# Mutating a nanobody against a DUF4279 domain-containing protein

The target was a DUF4279 domain-containing protein from Bacteroidota.

Target sequence: MTEQEIRELIQNELTNKEWGFTEQVLEIHTPVYQDGKIIIENIVDDNNEKIVYLPIVDEHFYLAFWIHTKNKEIIGISIEPGVSIYYKAISENYSSNDLRDITRLEITKSWNKDDQRKSNAGSYGFSCIMIEADKKPDVFERKLDILLSELMKDPDGVKKLSDLADTTIQVVIHYHNGNGMIGGPSLSDKNIKTLADLNLSIDFDFYISGNQYIS

Starting nanobody and first reference, numbered sequentially rather than by an antibody scheme: EVQLVESGGGLVQPGGSLRLSCAASGRTFRIKDMAWYRQAPGKGRELVAGINSGGNTQYADSVKGRFTISRDNAKNTLYLQMNSLRPEDTAVYYCAAVTGRSGGWGAFPPMRYSYWGQGTLVTVSS

The predicted pose of the binder on its target:
């Protein structure tokens, strides 16, 4: 099934609202469009099925379409939380170049102590390096597996950073307010062992937004 | 591990009612979402109703107003109250559950759920 076929299938549903859930979502949310076309931020493959993530205007969670590729049909529609997960190492004493030199891993983002912030809050009080292995929407459990596999390419460097700097795995999850109870992420035994072997903590920031559904 | 066992299926007249039960056992406190699916002969499994851990519900259009999903966390039991039954409601009804998956809710396909019961047959005929 081609990406164009996926776009046409999803656009037909957004127009026709054959699913009651589509109608419910579109009453309170608008998918992001560019040049009259929907934006697809990720397509996750799972056997003969795909999960297609659409960004929502002014929100950090996603409208997702579940597609059976052999039958070329929508088989599910959901609101999925926005999950960001990254490694960070922070120091008041070392520069970002000093921190970067401790590991051979590719650094995704960094700043130095005293660099200017984009806000009126002044400058950074610490230097930081970050590694975000997967920036695309997906479930926490897969994104954590990917990040930890990346960090394990240089376990000695990551452990040395943990000795010299304040290091953690940062998790940010944006949930839709229409869920009366927020389902939490899960860590496997393997995830816990890897975090311990790398001397890493894990920190969770949860945000809730979006209008509640009328149902 | 979670084990699910359905009960309450049977033969009923059109316009009648049935209440299905699904008993969960094992690591039941880890269950996030539960649902009822049904499968008519020669068809795929289709969502009937879903309920998340917070009590928010979703229904297939074909059963809205007739079926009610509910959940008794103290008994670890999922229910489906089926009223005004029609011959097209004839199917094997399956209980489904998922654990350990971050948030989200909606009209999910079967692949969303990791644990399934064996099913209970509901037949609606004269």
């Amino acid at each position: 099934m081609t990406e164009q076929e996926i776009r046409e299938l999803i656009q037909n549903e957004l127009t026709n609202k054959e699913w009651g859930f589509t109608e419910q979502v579109l009453e309170i949310h608008t998918p992001v469009y560019q040049d009259g076309k929907i934006i697809i931020e990720n397509i996750v493959d799972d056997n003969n099925e795909k999960i297609v993530y659409l960004p929502i205007v002014d929100e950090h969670f996603y409208l997702a379409f579940w597609i059976h590729t052999k039958n070329k049909e929508i088989i599910g529609i959901s609101i999925e939380p926005g999950v960001s997960i990254y490694y960070k190492a922070i120091s008041e004493n070392y520069s970002s170049n000093d921190l970067r030199d401790i590991t051979r891993l590719e650094i995704t983002k960094s700043w130095n102590k005293d660099d200017q912030r984009k806000s009126n809050a002044g400058s950074y009080g610490f230097s930081c390096i970050m590694i975000e292995a997967d920036k695309k929407p997906d479930v926490f459990e897969r994104k954590l597996d990917i990040l930890l596999s990346e960090l394990m390419k240089d376990p000695d460097g990551v452990k040395k950073l943990s000795d010299l700097a304040d290091t953690t795995i940062q998790v940010v999850i944006h949930y839709h307010n229409g869920n009366g109870m927020i389902g939490g992420p899960s860590l496997s035994d393997k995830n816990i062992k890897t975090l311990a072997d790398l001397n890493l903590s894990i920190d969770f920031d949860f945000y809730i937004s979006g209008n509640q559904y009328i149902s | 591990e979670v084990q699910l066992v359905e009960s309450g299926g049977g033969l009923v007249q059109p316009g009648g009612s049935l209440r299905l039960s699904c008993a969960a056992s094992g690591r039941t406190f880890r269950i996030k979402d539960m649902a009822w699916y049904r499968q008519a002969p020669g068809k795929g499994r289709e969502l009937v109703a879903g309920i998340n851990s917070g009590g928010n519900t979703q229904y297939a259009d074909s059963v809205k107003g007739r079926f009610t999903i509910s959940r008794d966390n103290a008994k670890n039991t999922l229910y489906l109250q089926m009223n005004s039954l029609r011959p097209e409601d004839t199917a094997v009804y399956y209980c489904a559950a998922v654990t350990g998956r971050s948030g989200g809710w909606g009209a999910f396909p079967p692949m969303r759920y990791s644990y399934w019961g064996q099913g209970t047959l509901v037949t609606v005929s004269s």

Every structure and binding outcome described here was predicted by computer, not measured.

## Round 1

Mutating the nanobody's CDR3 residues Ser102 to Trp and Gly106 to Arg was predicted to impair binding. Ser102 had grazed the target around Phe140 and Gly184, while Gly106 lay beside target Phe21, Ile77 and Ser78. The variant could not be placed reliably on the target. Either large side chain may have lacked room, and neither was kept.

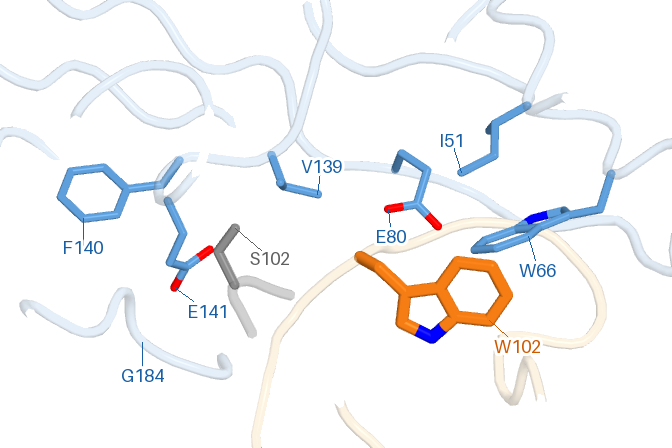
Ser102 to Trp, overlaid on the reference pose near target Phe140, Glu141 and Gly184, with the old side chain gray, the new one orange and target residues blue. Dashes in these pictures mark polar contacts in a single prediction; the text counts only contacts that most of the models share.

## Round 2

With Gly104 to Leu and Arg112 to Thr, both in CDR3, predicted affinity was lower. Gly104 had only brushed target Ile79, Glu80 and Pro81, and Arg112 the target's Trp66. Such faint contacts did not explain the loss, and the variant had no dependable bound model. The reference stood.

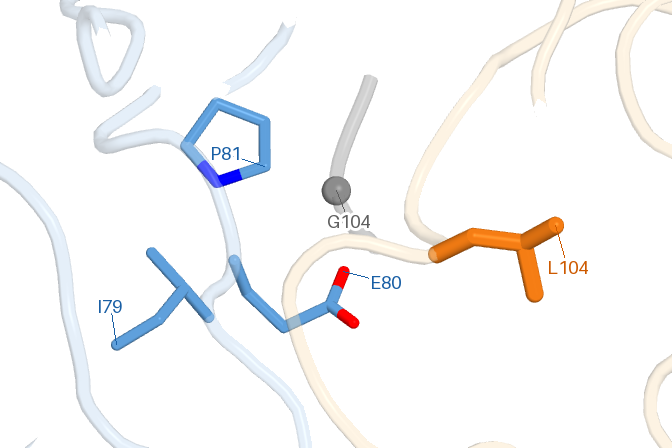
Gly104 to Leu, overlaid on the reference pose beside target Ile79, Glu80 and Pro81.

## Round 3

Arg101 to Ala, in CDR3, was predicted to be harmless but no better. Arginine had placed a positive charge near target Arg142, whereas alanine just reached target Glu141, Gly184 and Pro185. The apparent repulsion probably cost little, or was offset by something else arginine supplied. Arg101 stayed.

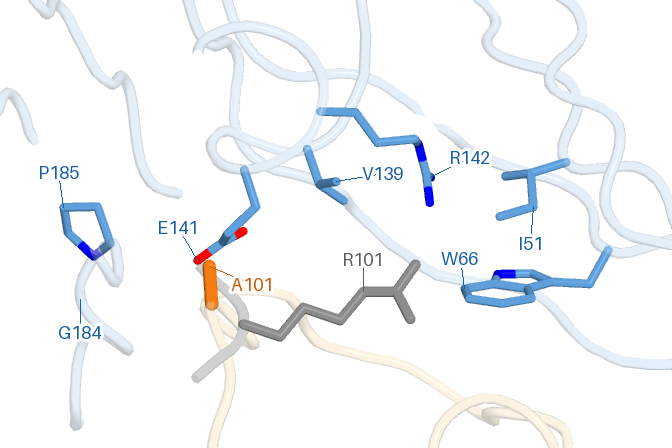
Arg101 to Ala, with target Glu141, Arg142, Gly184 and Pro185.

## Round 4

The CDR3 pair Ala107 to Ile and Phe108 to Tyr scored far above the reference and replaced it. Ile107 preserved alanine's backbone hydrogen bond to target Ile77 and its packing against Trp19, and also reached the target's Phe21. Tyr108 still rested on target Trp66 and Ser78 while adding a hydrogen bond to Glu80.

Both mutations thus extended an existing fit, one bringing more hydrophobic surface to aromatic rings, the other a hydroxyl to a carboxylate. Their shares of the gain could not be separated. Elsewhere, nanobody Asn56 gained a hydrogen bond to the backbone of target Asn179.

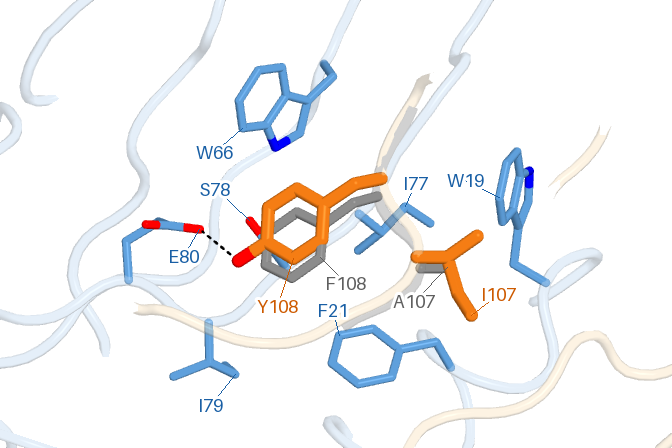
Ala107 to Ile and Phe108 to Tyr, with target Trp19, Phe21, Trp66 and Glu80.

## Round 5

Changing Gly103 to Ala in CDR3 left predicted affinity about the same. Glycine's backbone hydrogen bond with target Gly183 gave way to packing against that residue, perhaps an even trade. The reference kept glycine.

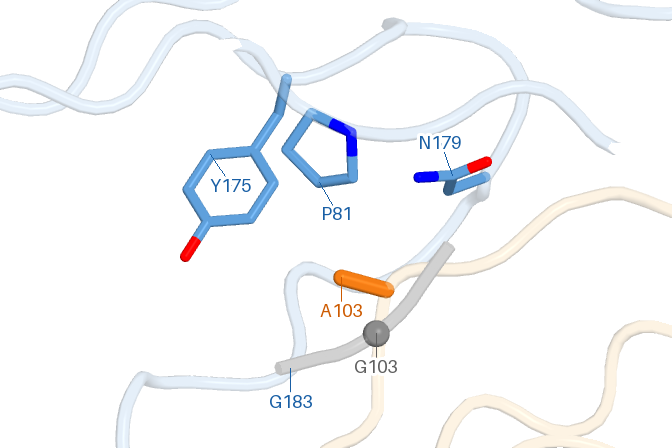
Gly103 to Ala, with target Pro81, Tyr175, Asn179 and Gly183.

## Round 6

Together, Arg101 to Tyr and Tyr108 to Leu were predicted to be very harmful, and both were dropped. Tyr101 packed against target Val139 and hydrogen-bonded to target Glu80, which also gained a salt bridge from nanobody Arg112. Leu108 held on to target Trp66 but lost Ser78 and the bond to Glu80. Since position 101 had tolerated alanine, losing the ring and hydroxyl at 108 was the likelier cause, though Tyr101 may have contributed.

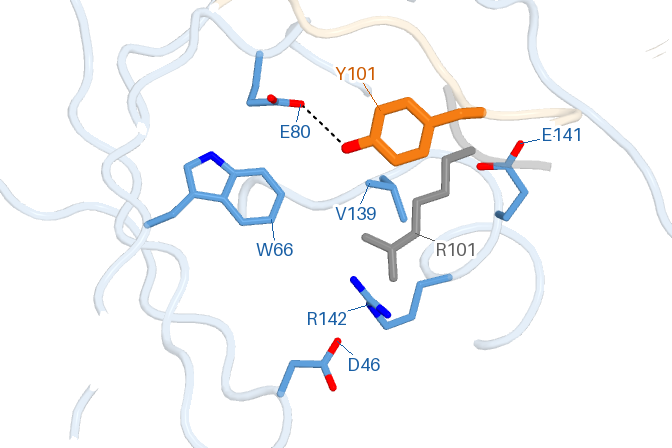
Arg101 to Tyr, with target Glu80, Val139 and Arg142.

## Round 7

Met111 to Ser, in CDR3, was predicted to improve binding and entered the reference. Methionine had lain against target Asp46, Asn47 and Glu49, a polar, acidic patch. Serine hydrogen-bonded to Glu49 instead, suggesting that a small donor suited this surface better than a long hydrophobic chain.

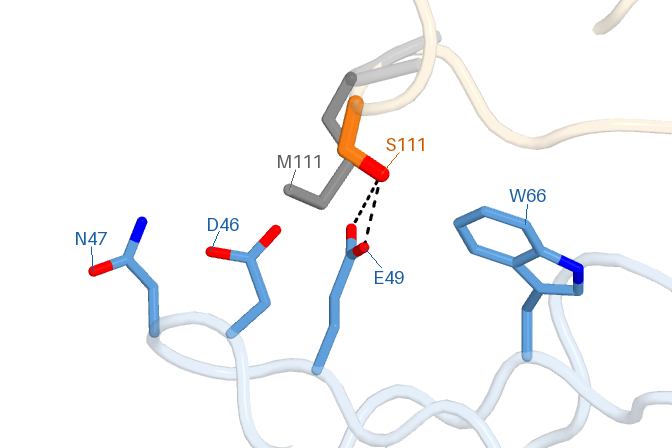
Met111 to Ser, with target Asp46, Asn47, Glu49 and Trp66.

## Round 8

A variant carrying Arg101 to Gln and Gly106 to Asp scored far below the reference and was set aside. It removed the positive charge near target Arg142, but yielded no trustworthy complex. Aspartate was the more plausible culprit, as it would put bulk and charge where glycine had skimmed target Phe21, Ile77 and Ser78.

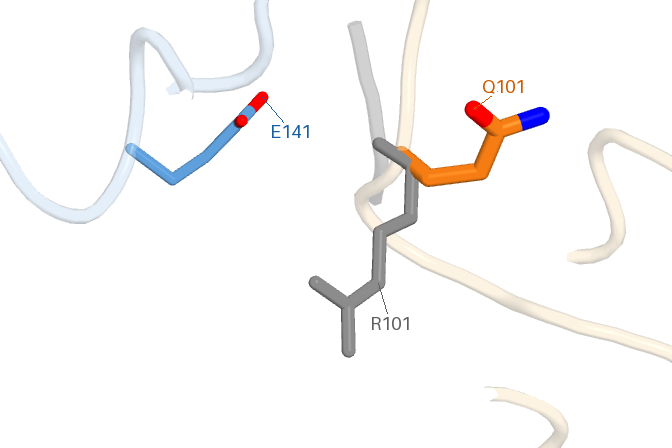
Arg101 to Gln, overlaid on the reference pose near target Glu141.

## Round 9

Ser102 to Asp and Trp105 to Ile, both in CDR3, gave higher predicted affinity and became part of the reference. Serine's backbone had hydrogen-bonded to target Glu141. Aspartate instead bonded to target Tyr175 and the backbone of Gly184, settling against Gly183 and Gly184. Ile105 retained tryptophan's backbone bond to target Ile79 and its packing on Phe21 and Asn179, exchanging Gln24 for His176 and Gly178.

In CDR1, Arg30 gained a salt bridge to target Asp189, and Lys32 a hydrogen bond to the backbone of target Gly184. CDR2's Asn52 bonded to target Asn179. The benefit may therefore have been spread across the loops, and neither mutation could be credited alone.

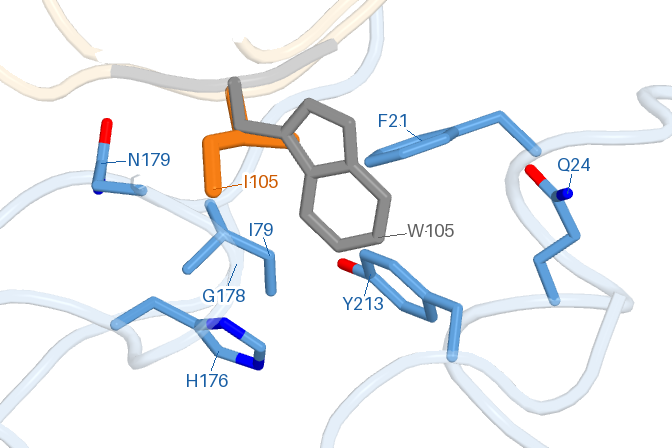
Trp105 to Ile, with target Phe21, Ile79, His176, Gly178 and Asn179.

## Round 10

Gln58 to Tyr in CDR2, combined with Asp102 to Val, was predicted to impair binding severely. Gln58 had packed against target Phe21, but tyrosine found no lasting partner. Val102 met a hydrophobic target patch of Pro81, Phe140, Ile173, Tyr175 and Pro185, yet could not make aspartate's hydrogen bonds. Nanobody Arg30 and Lys32 lost their polar links too. The new packing apparently could not repay these losses, and the reference was retained.

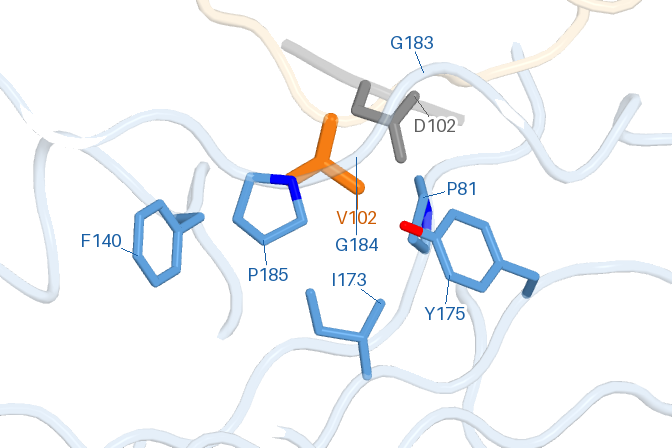
Asp102 to Val, with target Pro81, Phe140, Ile173, Tyr175 and Pro185.

## Round 11

Gly54 to Val in CDR2 and Pro109 to Leu in CDR3 scored far below the reference, so neither was kept. Gly54 had made backbone hydrogen bonds with target Gly180 and Met181, and Pro109 had rested on target Trp66 and Ile75. No reliable binding arrangement emerged. Valine may have disturbed the close backbone approach, or losing proline's rigid ring may have loosened CDR3.

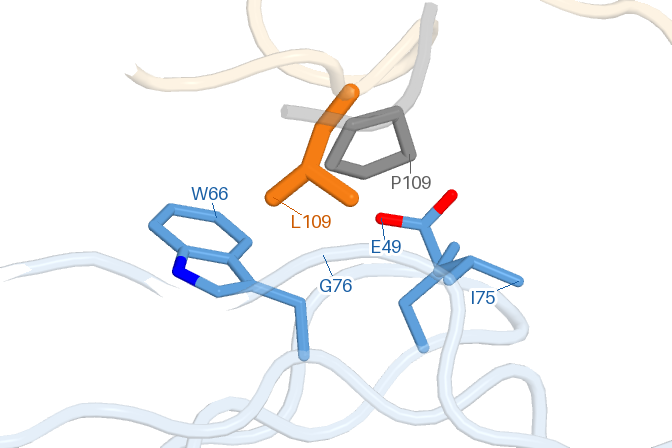
Pro109 to Leu, with target Trp66, Ile75 and Gly76.

## Round 12

After Gln58 to Met and Gly103 to Trp, predicted affinity was much lower, and the reference stood. Met58 still packed against target Phe21. Trp103 gave up glycine's backbone bond to target Asn179 and occupied the patch that Val102 had reached. Again the polar links from nanobody Arg30 and Lys32 disappeared, suggesting that filling this patch came at CDR1's expense.

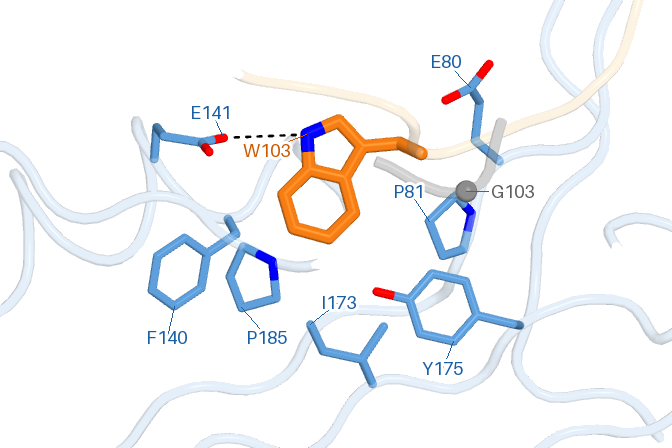
Gly103 to Trp, with target Pro81, Phe140, Ile173, Tyr175 and Pro185.

## Round 13

Gly54 to Tyr with Arg112 to Asn was predicted to be strongly harmful. Tyr54 lay along target residues Asn179 to Ile182 and bonded to Gly180's backbone, but lacked glycine's backbone bond to target Met181. Asn112 packed against target Trp66, which arginine had only grazed. Meanwhile nanobody Arg30, Lys32 and Asn52 lost polar contacts, possibly because the bulky ring shifted the loops. Both mutations were discarded.

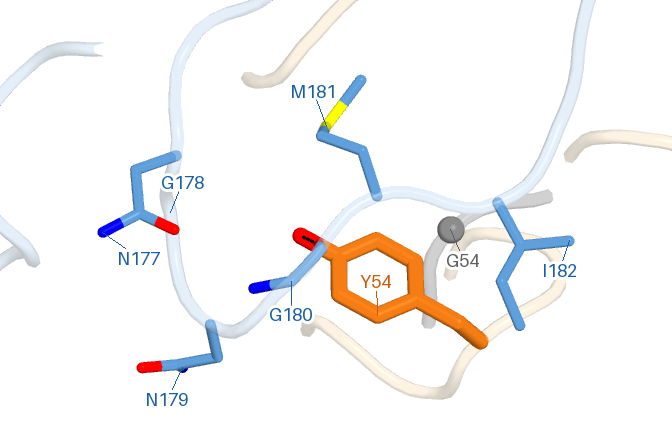
Gly54 to Tyr, with target Asn179, Gly180, Met181 and Ile182.

## Round 14

Ile105 to Val plus Ser111 to Asp scored far below the reference and went no further. Valine kept the backbone bond to target Ile79 and contact with Asn179, but no longer packed against Phe21, His176 or Gly178. Asp111 replaced the hydrogen bond to target Glu49 with a nearby like charge. Nanobody Arg30, Asn52 and Gly54 also lost polar contacts, although Asn56 gained one. Reduced packing and repulsion could both have contributed.

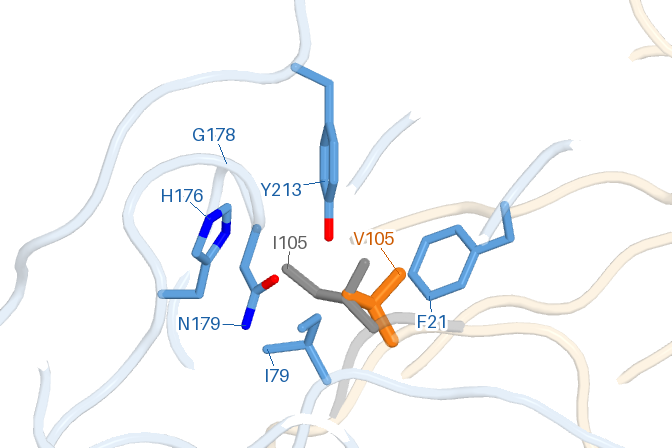
Ile105 to Val, with target Phe21, Ile79, His176 and Asn179.

## Round 15

Gly106 to Gln, on its own, was predicted to impair binding greatly, so glycine stayed. The variant could not be positioned with confidence. With no second mutation involved, the damage traced to this position. Glycine's slight contacts with target Phe21, Ile77 and Ser78 probably reflected a space too tight for a large side chain, or a backbone shape that favored glycine.

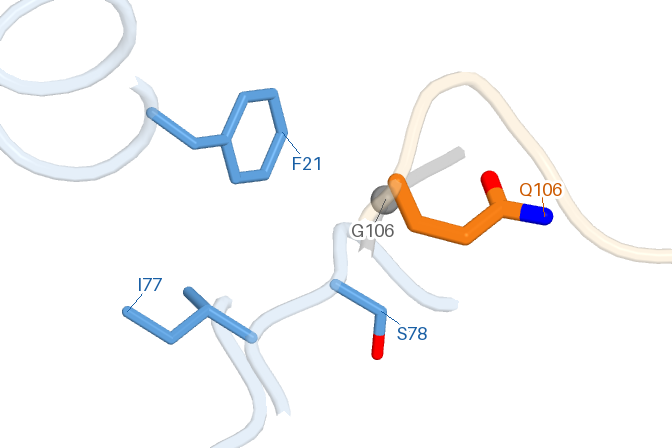
Gly106 to Gln, with target Phe21, Ile77 and Ser78.

## Round 16

Mutating Ile105 to Asp and Tyr108 to Ile made predicted affinity far lower. Asp105 kept the backbone bond to target Ile79 and hydrogen-bonded to His176 and Tyr213, but left Phe21. Ile108 merely brushed target Ser78, losing tyrosine's contacts with Trp66 and Glu80. Nanobody Gly54 and Asp61 also lost bonds to the target backbone. The new polar contacts seemingly could not compensate, and the reference was unchanged.

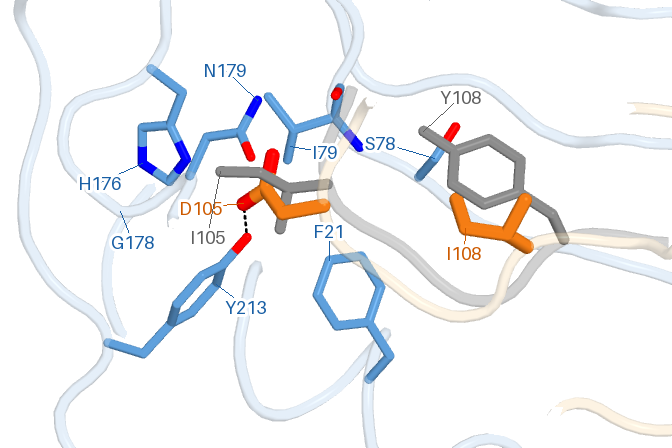
Ile105 to Asp and Tyr108 to Ile, with target Phe21, Ser78, His176 and Tyr213.

## Round 17

Ser53 to Gly in CDR2, paired with Gly106 to Glu, was predicted to be very harmful and was not adopted. Ser53 had made only glancing contact with target Met181 and Gly183, and the variant gave no convincing complex. Given the result with glutamine, the similarly sized Glu106 was probably enough to explain the loss.

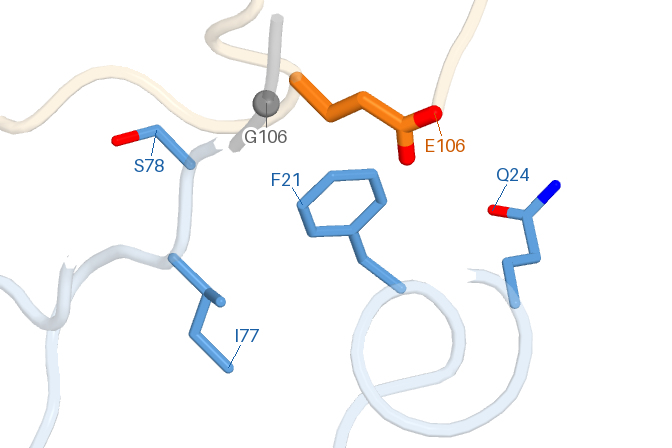
Gly106 to Glu, with target Phe21, Gln24, Ile77 and Ser78.

## What the predictions favor

The best design was the reference set in round 9, which scored far above the start. It carried Ser102 to Asp, Trp105 to Ile, Ala107 to Ile, Phe108 to Tyr and Met111 to Ser, and its interface was predicted with confidence.

Final sequence: EVQLVESGGGLVQPGGSLRLSCAASGRTFRIKDMAWYRQAPGKGRELVAGINSGGNTQYADSVKGRFTISRDNAKNTLYLQMNSLRPEDTAVYYCAAVTGRDGGIGIYPPSRYSYWGQGTLVTVSS

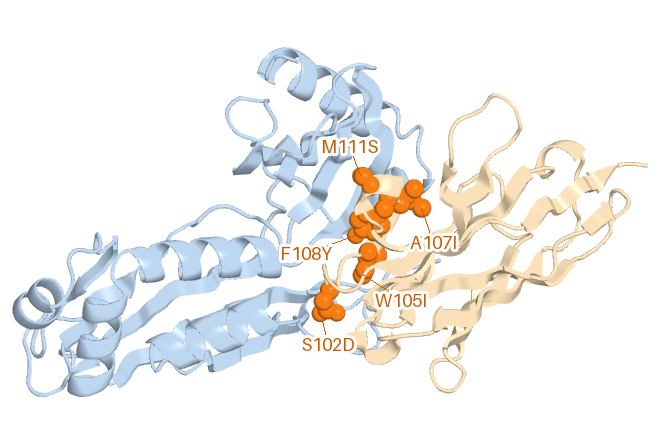
The whole final complex, with the target pale blue, the nanobody pale orange and side chains that differ from the start as orange spheres.

CDR3 carried the core of the modelled interface, pairing its backbone at 105 and 107 with the target strand at Ile79 and Ile77. The predictions favored isoleucine at both positions, against target Phe21 and, for 107, Trp19. They also favored an aromatic hydrogen-bond donor at 108 for target Trp66 and Glu80, with nanobody Pro109 packed alongside.

Around that core, polar side chains were preferred: aspartate at 102 for target Tyr175 and Gly184, and a small neutral donor at 111 for target Glu49. Of the adopted mutations, only Ser111 was tested alone. Nanobody Arg30 reached target Asp189, while the nanobody's Lys32, Asn52, Gly54 and Asn56 held the target loop from Gly178 to Gly184.

The predictions argued most directly against replacing nanobody Gly106. Paired mutations also cautioned against bulk at 54, 103 or 104, aliphatic residues at 108, negative charge at 111, and added hydrophobic packing that sacrificed the surrounding polar contacts.